The target is UPF0175 protein APE_0276a, from Archaea.

Target sequence: MAGIGSRRIVIEVPEGLRVPPGELEKRLRIELALRLYEKGIASLGQARKIAGLSKWDFLELLAREGIPLHYSEEELKEDLEVAKKLAEK

Starting nanobody, numbered sequentially along the chain: EVQLVESGGGLVRAGGSLRLSCAASLRTSTSSIGIMGWFRQDPGKEREFVAAILTFFDITSYPDSVKGRFTISKDNARNAVYLQMNNLKPEDTAVYYCAVIAGSPDDGIDYLYWGQGTQVTVSS

Predicted starting complex, target first:
């Protein structure tokens, strides 16, 4: 089976960014994920992986940032049914 | 890990109302509750979907059998979900279970948690 691919990209940033020590990478991942999702470049699943967050934590983040979500009543019902089936096995 | 405590069940005459409550407590700092909902169960049958809400947005879902009579709502500050049940019918008699979905970034697995259930009985 073909595996899920990923790419490593190296970006140099100037020193002195106003980010608490040890939080630069996390902050950059979050900002990149939000922007790629907002622009439609990344799907919800791709963006939450870039951010390093669970789907539900990423949805909470989208809500706090005021970023619109396309998520239907039917998707809500399906997510519940999928989770129910997994718990039964 | 999520623990759920349900309340609000009881006996009511047809046409009456009840309000169910469910409070969730989280045991992990990396997990958010994404979906909260209610199911109900007759003896010997599978649990039937009743209502759900997406925790961080105003998106709800109901089957036709309860649409217009039942309303799900949430209080994110308390990690609580409520089910307002109006115009109750004898067919609504069941054990009602609170359910939540929470996940983790570490494994990407969604977990479904159930309450212990609360009896609702609607007499004619």
């Amino acid at each position: 089976m073909a595996g899920i691919g990923s790419r490593r990209i190296v970006i140099e940033v100037p020193e002195g960014l106003r980010v608490p020590p040890g939080e630069l990478e996390k902050r950059l991942r979050i900002e990149l994920a939000l922007r790629l999702y907002e622009k439609g470049i990344a799907s919800l699943g791709q963006a939450r992986k870039i951010a390093g967050l669970s789907k539900w934590d990423f949805l909470e983040l989208l809500a706090r940032e005021g970023i619109p979500l396309h998520y239907s009543e039917e998707e809500l019902k399906e997510d519940l049914e999928v989770a129910k089936k997994l718990a039964e096995k | 890990e999520v623990q759920l405590v349900e309340s609000g069940g009881g006996l009511v005459r047809a046409g009456g109302s009840l309000r169910l409550s469910c409070a969730a407590s989280l045991r992990t700092s990396t997990s958010s509750i994404g979906i909260m909902g209610w199911f109900r169960q007759d003896p010997g049958k599978e649990r039937e979907f009743v209502a759900a809400i997406l925790t961080f947005f105003d998106i709800t879902s109901y089957p036709d059998s309860v649409k217009g009579r039942f309303t799900i709502s949430k209080d994110n500050a308390r990690n609580a979900v409520y089910l307002q049940m109006n115009n109750l019918k004898p067919e609504d008699t069941a054990v009602y279970y609170c359910a939540v979905i929470a996940g983790s970034p570490d494994d990407g697995i969604d977990y479904l948690y159930w309450g212990q259930g609360t009896q609702v009985t609607v007499s004619s």

All structures and effects described here come from computational prediction, and none has been measured.

## Step 1: Two serines in CDR3

After G103S+D110S, does binding to the target go down?

Result: No, it is predicted to go up, and this becomes the running best. The binder's Asp110 lay against the target's Trp56 and hydrogen-bonded to it, and Ser110 keeps that bond with a smaller, uncharged side chain. Position 103, which grazed Trp56 as glycine, now also grazes the target's Ser54. Removing a charge beside an aromatic ring may help, but this step cannot separate the two mutations.

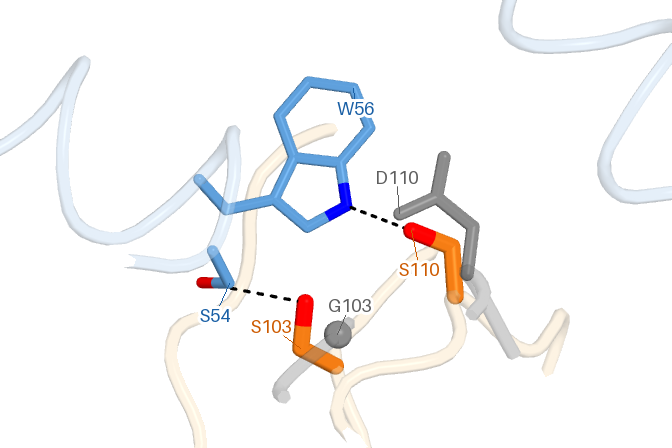
D110S and G103S beside the target's Ser54 and Trp56, with old side chains in gray, new ones in orange and target residues in blue. Here and below, any dashes link polar atoms that lie close in one sampled model; the text counts only contacts that most of the models share.

## Step 2: CDR1 and CDR3

How does T30G+G108S change affinity for the target?

Result: It probably lowers it, so neither mutation is kept. Neither position had a steady contact, and Gly30 and Ser108 only brush the target's Asp57 and Arg48, respectively. Elsewhere, the binder's Ser32 and Ser61 lose their hydrogen bonds to the target's Glu60 and Glu73. A new salt bridge from the binder's Lys67 to Glu73 apparently fails to compensate.

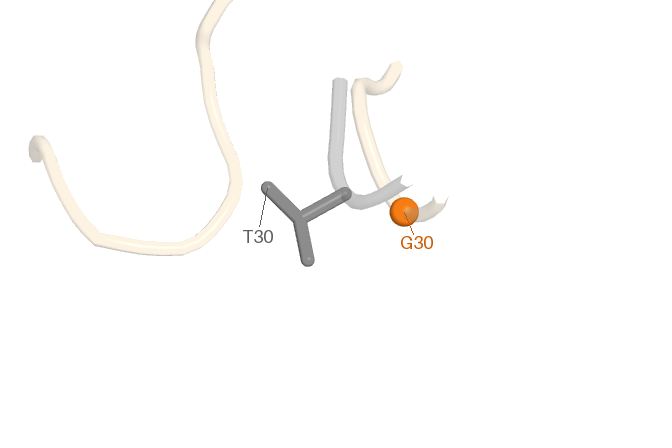
T30G, with no target residue near enough to be drawn.

## Step 3: Glycine at position 54

Does binding get worse or better with L54G?

Result: Worse, most likely, and the running best stands. The binder's Leu54, in CDR2, rested against the target's Tyr71, whereas glycine only skims the target's Leu76. Neighboring contacts rearrange, with the binder's Ala52 leaving Leu76 and its Phe57 trading the target's Leu59 and Leu62 for Tyr71. Leucine seems to fill a hydrophobic space that glycine leaves empty.

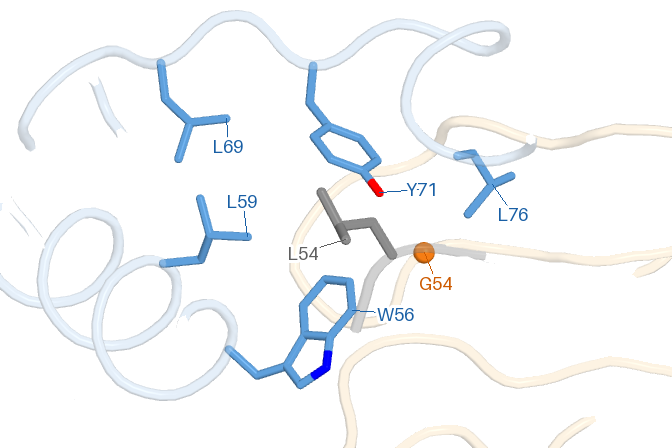
L54G among the target's Trp56, Leu59, Leu69, Tyr71 and Leu76.

## Step 4: CDR1 and CDR2

Does the S31F+I59V variant retain less affinity than the running best?

Result: Yes, it is predicted to retain less, and it is set aside. In CDR2, Val59 keeps isoleucine's contact with the target's Tyr71 and adds Leu76. Position 31, in CDR1, has no steady contact as either serine or phenylalanine. However, the adjacent Ser32 loses its packing against the target's Asp57 and its hydrogen bond to Glu60, which may outweigh the gain.

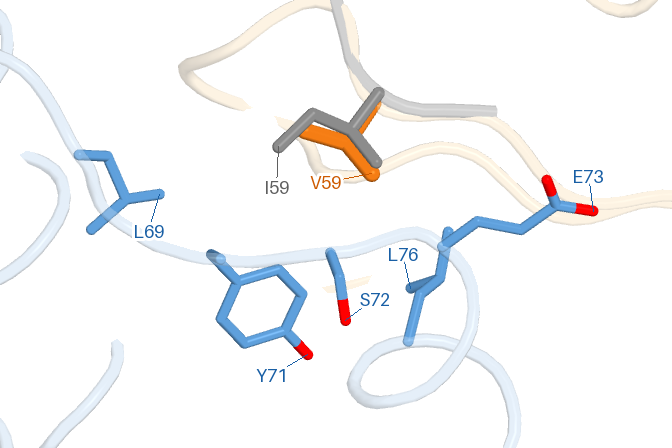
I59V near the target's Leu69, Tyr71, Ser72, Glu73 and Leu76.

## Step 5: Tryptophan at position 54

Is L54W affinity-enhancing, affinity-reducing or neutral?

Result: Strongly affinity-reducing in the prediction, so Leu54 stays. Leucine sat against the target's Tyr71, but the tryptophan variant cannot be placed reliably on the target, leaving no new contacts to interpret. Taken with step 3, this suggests a space that suits a medium-sized hydrophobic side chain and is too tight for an indole ring.

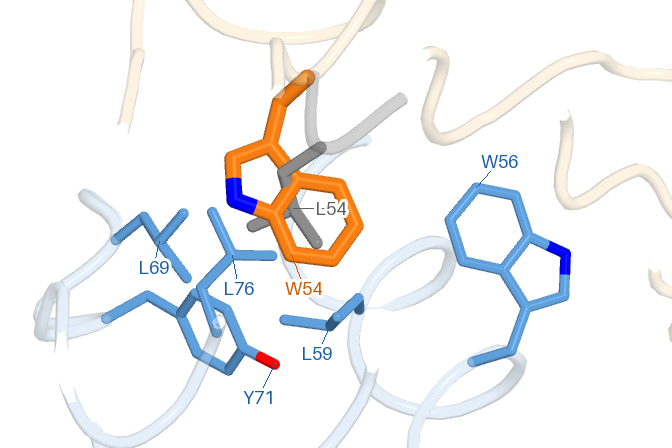
L54W with the target's Trp56, Leu59, Leu69, Tyr71 and Leu76.

## Step 6: All three loops

After S31F+I59V+I101V, does binding go down?

Result: No, predicted binding rises, and all three mutations enter the running best. This variant differs from that of step 4 only by I101V, so that mutation makes the difference in this background. In CDR3, Val101 touches the same target residues as isoleucine: Trp56, Leu80 and Ala83. Positions 31, 32 and 59 behave as in step 4.

The gains lie nearby, where the binder's Ile35 reaches the target's Asp79, Tyr111 reaches Leu86, and Leu112 reaches Leu80. The shorter valine may let the binder settle closer to this helix, although its Ser61 loses touch with the target's Leu76.

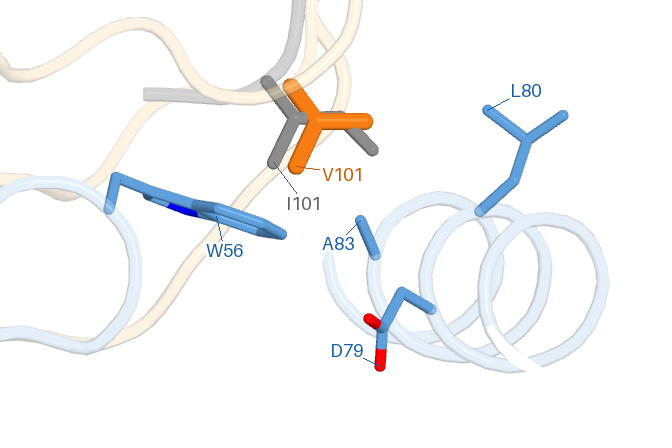
I101V beside the target's Trp56, Asp79, Leu80 and Ala83.

## Step 7: Positions 34 and 102

How does G34S+A102Q change affinity?

Result: It probably lowers it sharply, and the pair is dropped. The binder's Gly34 and Ala102 both lightly touched the target's Trp56. Ser34 now presses against that ring, while Gln102 has no steady contact. The binder's Ser32 loses its hydrogen bond to the target's Asp57, and its Leu54 and Phe56 leave the target's Leu59. Added bulk beside Trp56 may displace the loops, though either mutation could be responsible.

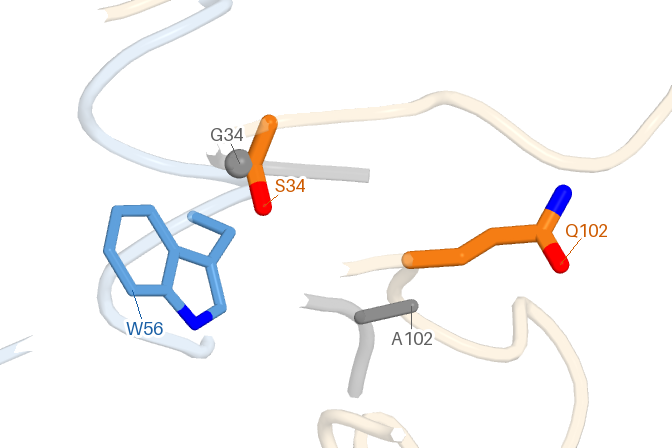
G34S and A102Q next to the target's Trp56.

## Step 8: Positions 54 and 59

Does binding get worse or better with L54E+V59L?

Result: Much worse, most likely, so neither is adopted. The binder's Leu54 and Val59 together covered the target's Leu59, Tyr71 and Leu76, and the variant yields no trustworthy bound structure. Burying glutamate's charge in this hydrophobic patch should be costly, which fits the apparent preference for leucine at position 54. An effect of V59L cannot be excluded.

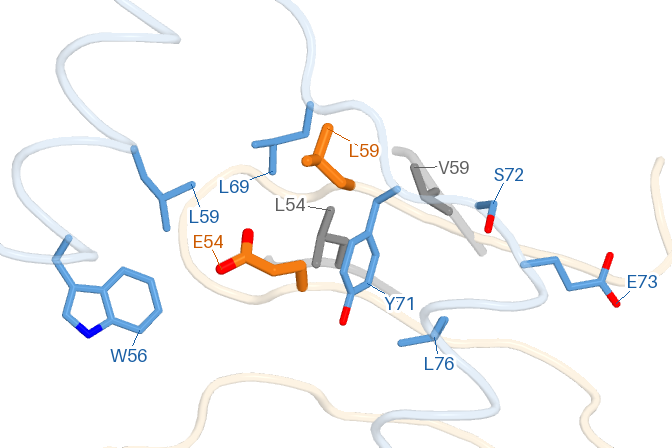
L54E and V59L with the target's Trp56, Leu59, Leu69, Tyr71, Ser72, Glu73 and Leu76.

## Step 9: Aspartate at position 110

Does the S110D variant retain less affinity than the running best?

Result: Yes, it is expected to retain less, and Ser110 remains. Both side chains touch and hydrogen-bond to the target's Trp56, so the difference appears further along CDR3. The binder's Tyr111 leaves the target's Leu86, and Leu112 loses both its contact with Leu80 and its backbone-to-backbone hydrogen bond with Ala83. This single reversion supports serine over aspartate, perhaps because a small neutral residue lets the loop lie closer to the helix.

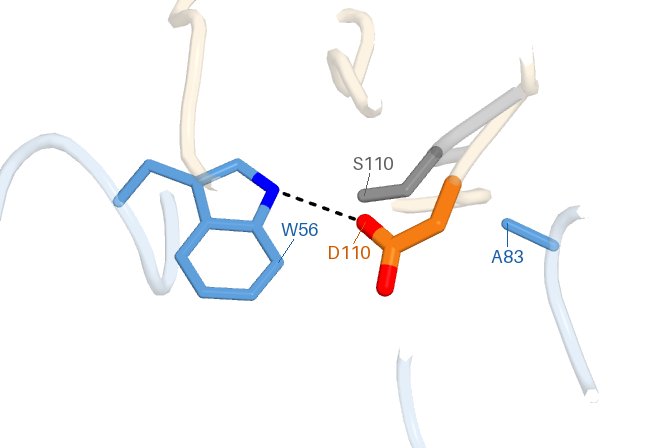
S110D near the target's Trp56 and Ala83.

## Step 10: Positions 34 and 61

Is G34F+S61L affinity-enhancing, affinity-reducing or neutral?

Result: It is predicted to be strongly affinity-reducing and is discarded. Phe34 leans on the target's Trp56, which glycine only grazed. In CDR2, Leu61 cannot make serine's hydrogen bond to the target's Glu73 and instead meets Tyr71, Ser72 and Leu76. The binder's framework residue Phe49 shifts from Leu80 to Glu73 and Leu76, and its Ser32 again loses the bond to Asp57. Crowding at 34 and the missing hydroxyl at 61 are both plausible causes.

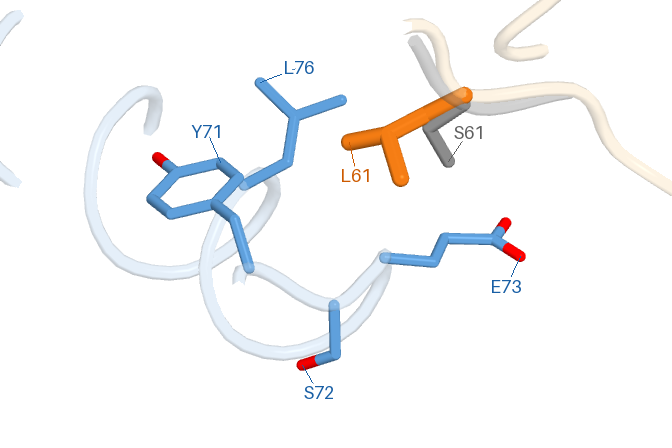
S61L, with the old binder laid onto the new pose, near the target's Tyr71, Ser72, Glu73 and Leu76.

## Step 11: Positions 32, 56 and 110

After S32K+F56S+S110Q, does binding go down?

Result: Yes, predicted binding falls steeply, and the running best is unchanged. Lys32 exchanges serine's hydrogen bond to the target's Asp57 for a salt bridge with Glu60. The binder's Ser56 still touches the target's Leu59 but lacks phenylalanine's contact with Glu60. Gln110 lies against the target's Trp56 without hydrogen-bonding to it. The salt bridge apparently cannot offset these losses, though no single mutation can be blamed.

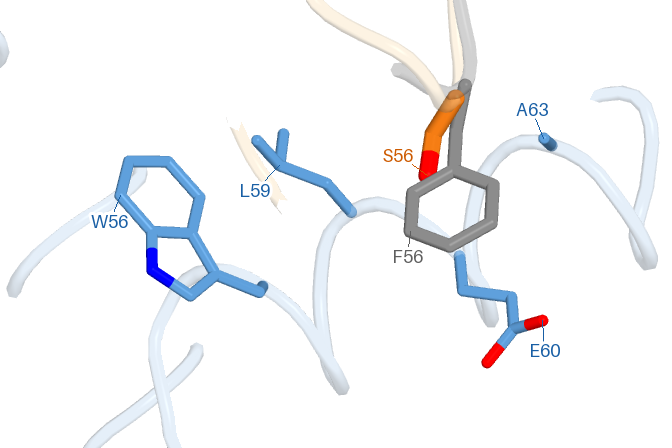
F56S beside the target's Trp56, Leu59, Glu60 and Ala63.

## Step 12: Positions 30 and 110

How does T30S+S110D change affinity?

Result: It probably lowers it, so the pair is left behind. Position 30 has no steady contact with either side chain. Asp110 still bonds to the target's Trp56, but the binder's Tyr111 and Leu112 suffer the same losses as in step 9. S110D is therefore the likely cause, and T30S does not rescue it.

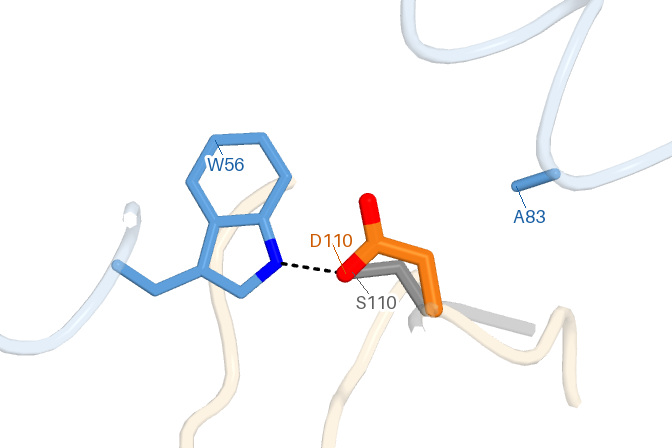
S110D with the target's Trp56 and Ala83.

## Step 13: Positions 59, 103 and 110

Does binding get worse or better with V59I+S103G+S110D?

Result: Worse, most likely, and these reversions are not kept. The binder's Ile59 retains the target's Tyr71 but loses Leu76. Gly103 gives up the hydrogen bond that Ser103 makes to the target's Trp56 in the running best. Asp110 comes with the familiar CDR3 losses, although the binder's Leu112 gains Ala87. Since S110D alone is unfavorable, this says little about the other two mutations.

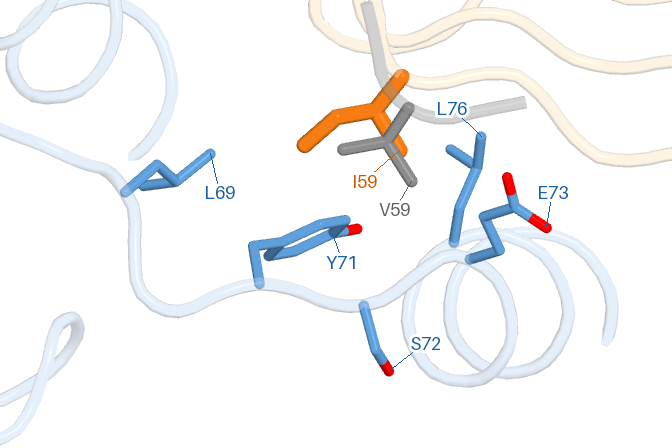
V59I near the target's Leu69, Tyr71, Ser72, Glu73 and Leu76.

## Step 14: Positions 55, 59 and 110

Does the T55V+V59I+S110D variant retain less affinity than the running best?

Result: Yes, it is predicted to retain less, and it is set aside. Position 55, in CDR2, has no steady contact before or after, and the binder's Ile59 again misses the target's Leu76. Asp110 keeps the bond to Trp56, while the binder's Tyr111 and Leu112 part from the target's Leu86 and Leu80. S110D could again account for the decline.

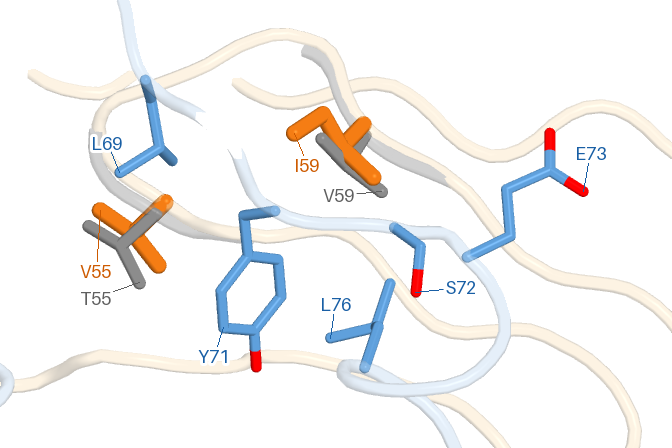
V59I and T55V with the target's Leu69, Tyr71, Ser72, Glu73 and Leu76.

## Step 15: Glycine at position 57

Is F57G affinity-enhancing, affinity-reducing or neutral?

Result: Affinity-enhancing in the prediction, and it joins the running best. In CDR2, Phe57 touched the target's Leu59, Leu62, Ala63 and Leu69, while glycine has no steady contact. Elsewhere, the binder's Leu54 gains the target's Leu76, Val59 gains Glu73, and Ile35 gains Leu80, although Ser61 leaves Lys77 and Leu112 leaves Leu80. The contacts alone do not explain the improvement. Removing the ring, or allowing a more flexible turn, may help the rest of the loop seat itself.

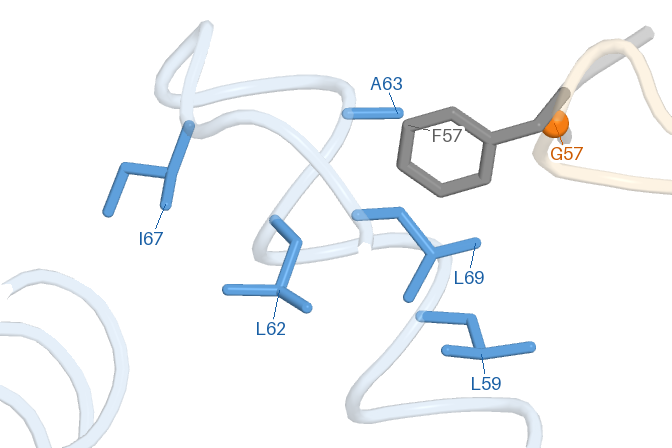
F57G beside the target's Leu59, Leu62, Ala63, Ile67 and Leu69.

## Step 16: Positions 34, 53 and 103

After G34L+I53L+S103Y, does binding go down?

Result: Yes, it is predicted to drop sharply, and none of these is kept. Leu34 presses on the target's Trp56, and position 53 still only brushes Leu76. Tyr103 trades serine's hydrogen bond to Trp56 for one to the target's Ser54 and lies against Trp56 and Asp57. The binder's Ser32 loses both Trp56 and its bond to Asp57. That bond vanishes in every variant that replaces Gly34, suggesting crowding, though Gly34 is never changed alone.

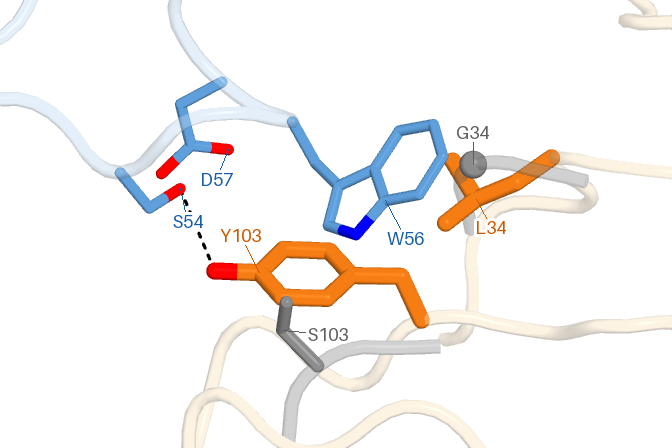
S103Y and G34L around the target's Ser54, Trp56 and Asp57.

## What the target favors

The best design comes from step 15 and carries S31F+F57G+I59V+I101V+G103S+D110S. It is predicted to bind far better than the starting nanobody, with a confidently modelled interface.

Final sequence: EVQLVESGGGLVRAGGSLRLSCAASLRTSTFSIGIMGWFRQDPGKEREFVAAILTFGDVTSYPDSVKGRFTISKDNARNAVYLQMNNLKPEDTAVYYCAVVASSPDDGISYLYWGQGTQVTVSS

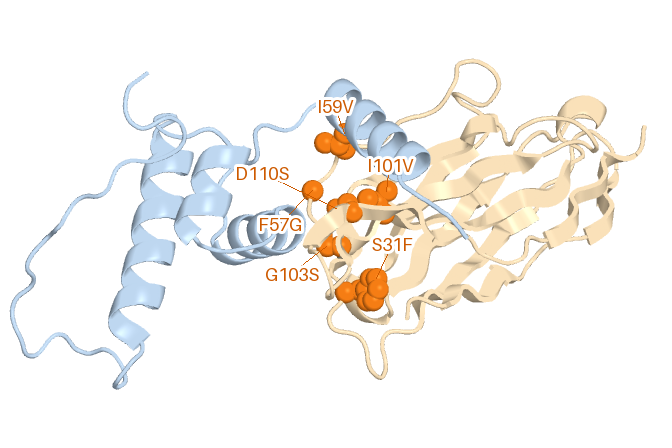
The whole final complex, with the target in pale blue, the binder in pale orange and side chains that differ from the start as orange spheres.

Around the target's Trp56, the predictions favor small, neutral binder residues. Ser103 and Ser110 hydrogen-bond to it, Ser32 bonds to the adjacent Asp57, and Gly34 appears to leave it room.

The target's Leu59, Tyr71 and Leu76 favor medium-sized hydrophobic partners, chiefly the binder's Leu54, supported by Ala52, Phe56 and Val59. At the edge of this patch, the binder's Ser61 supplies a hydroxyl for Glu73. Glycine is preferred to phenylalanine at binder position 57, despite the contacts it gives up.

Along the target's helix from Leu76 to Leu86, the modelled interface rests on the binder's Ile35, Phe39, Phe49, Val101, Tyr111 and Leu112, with valine preferred to isoleucine at 101. The binder's Phe31 has no demonstrated benefit.

The predictions argue most directly against aspartate at binder position 110 and glycine or tryptophan at 54. On the weaker evidence of combined mutations, they also argue against a charge at 54, any side chain at 34, and bulkier replacements for the serines at 32, 61, 103 and 110.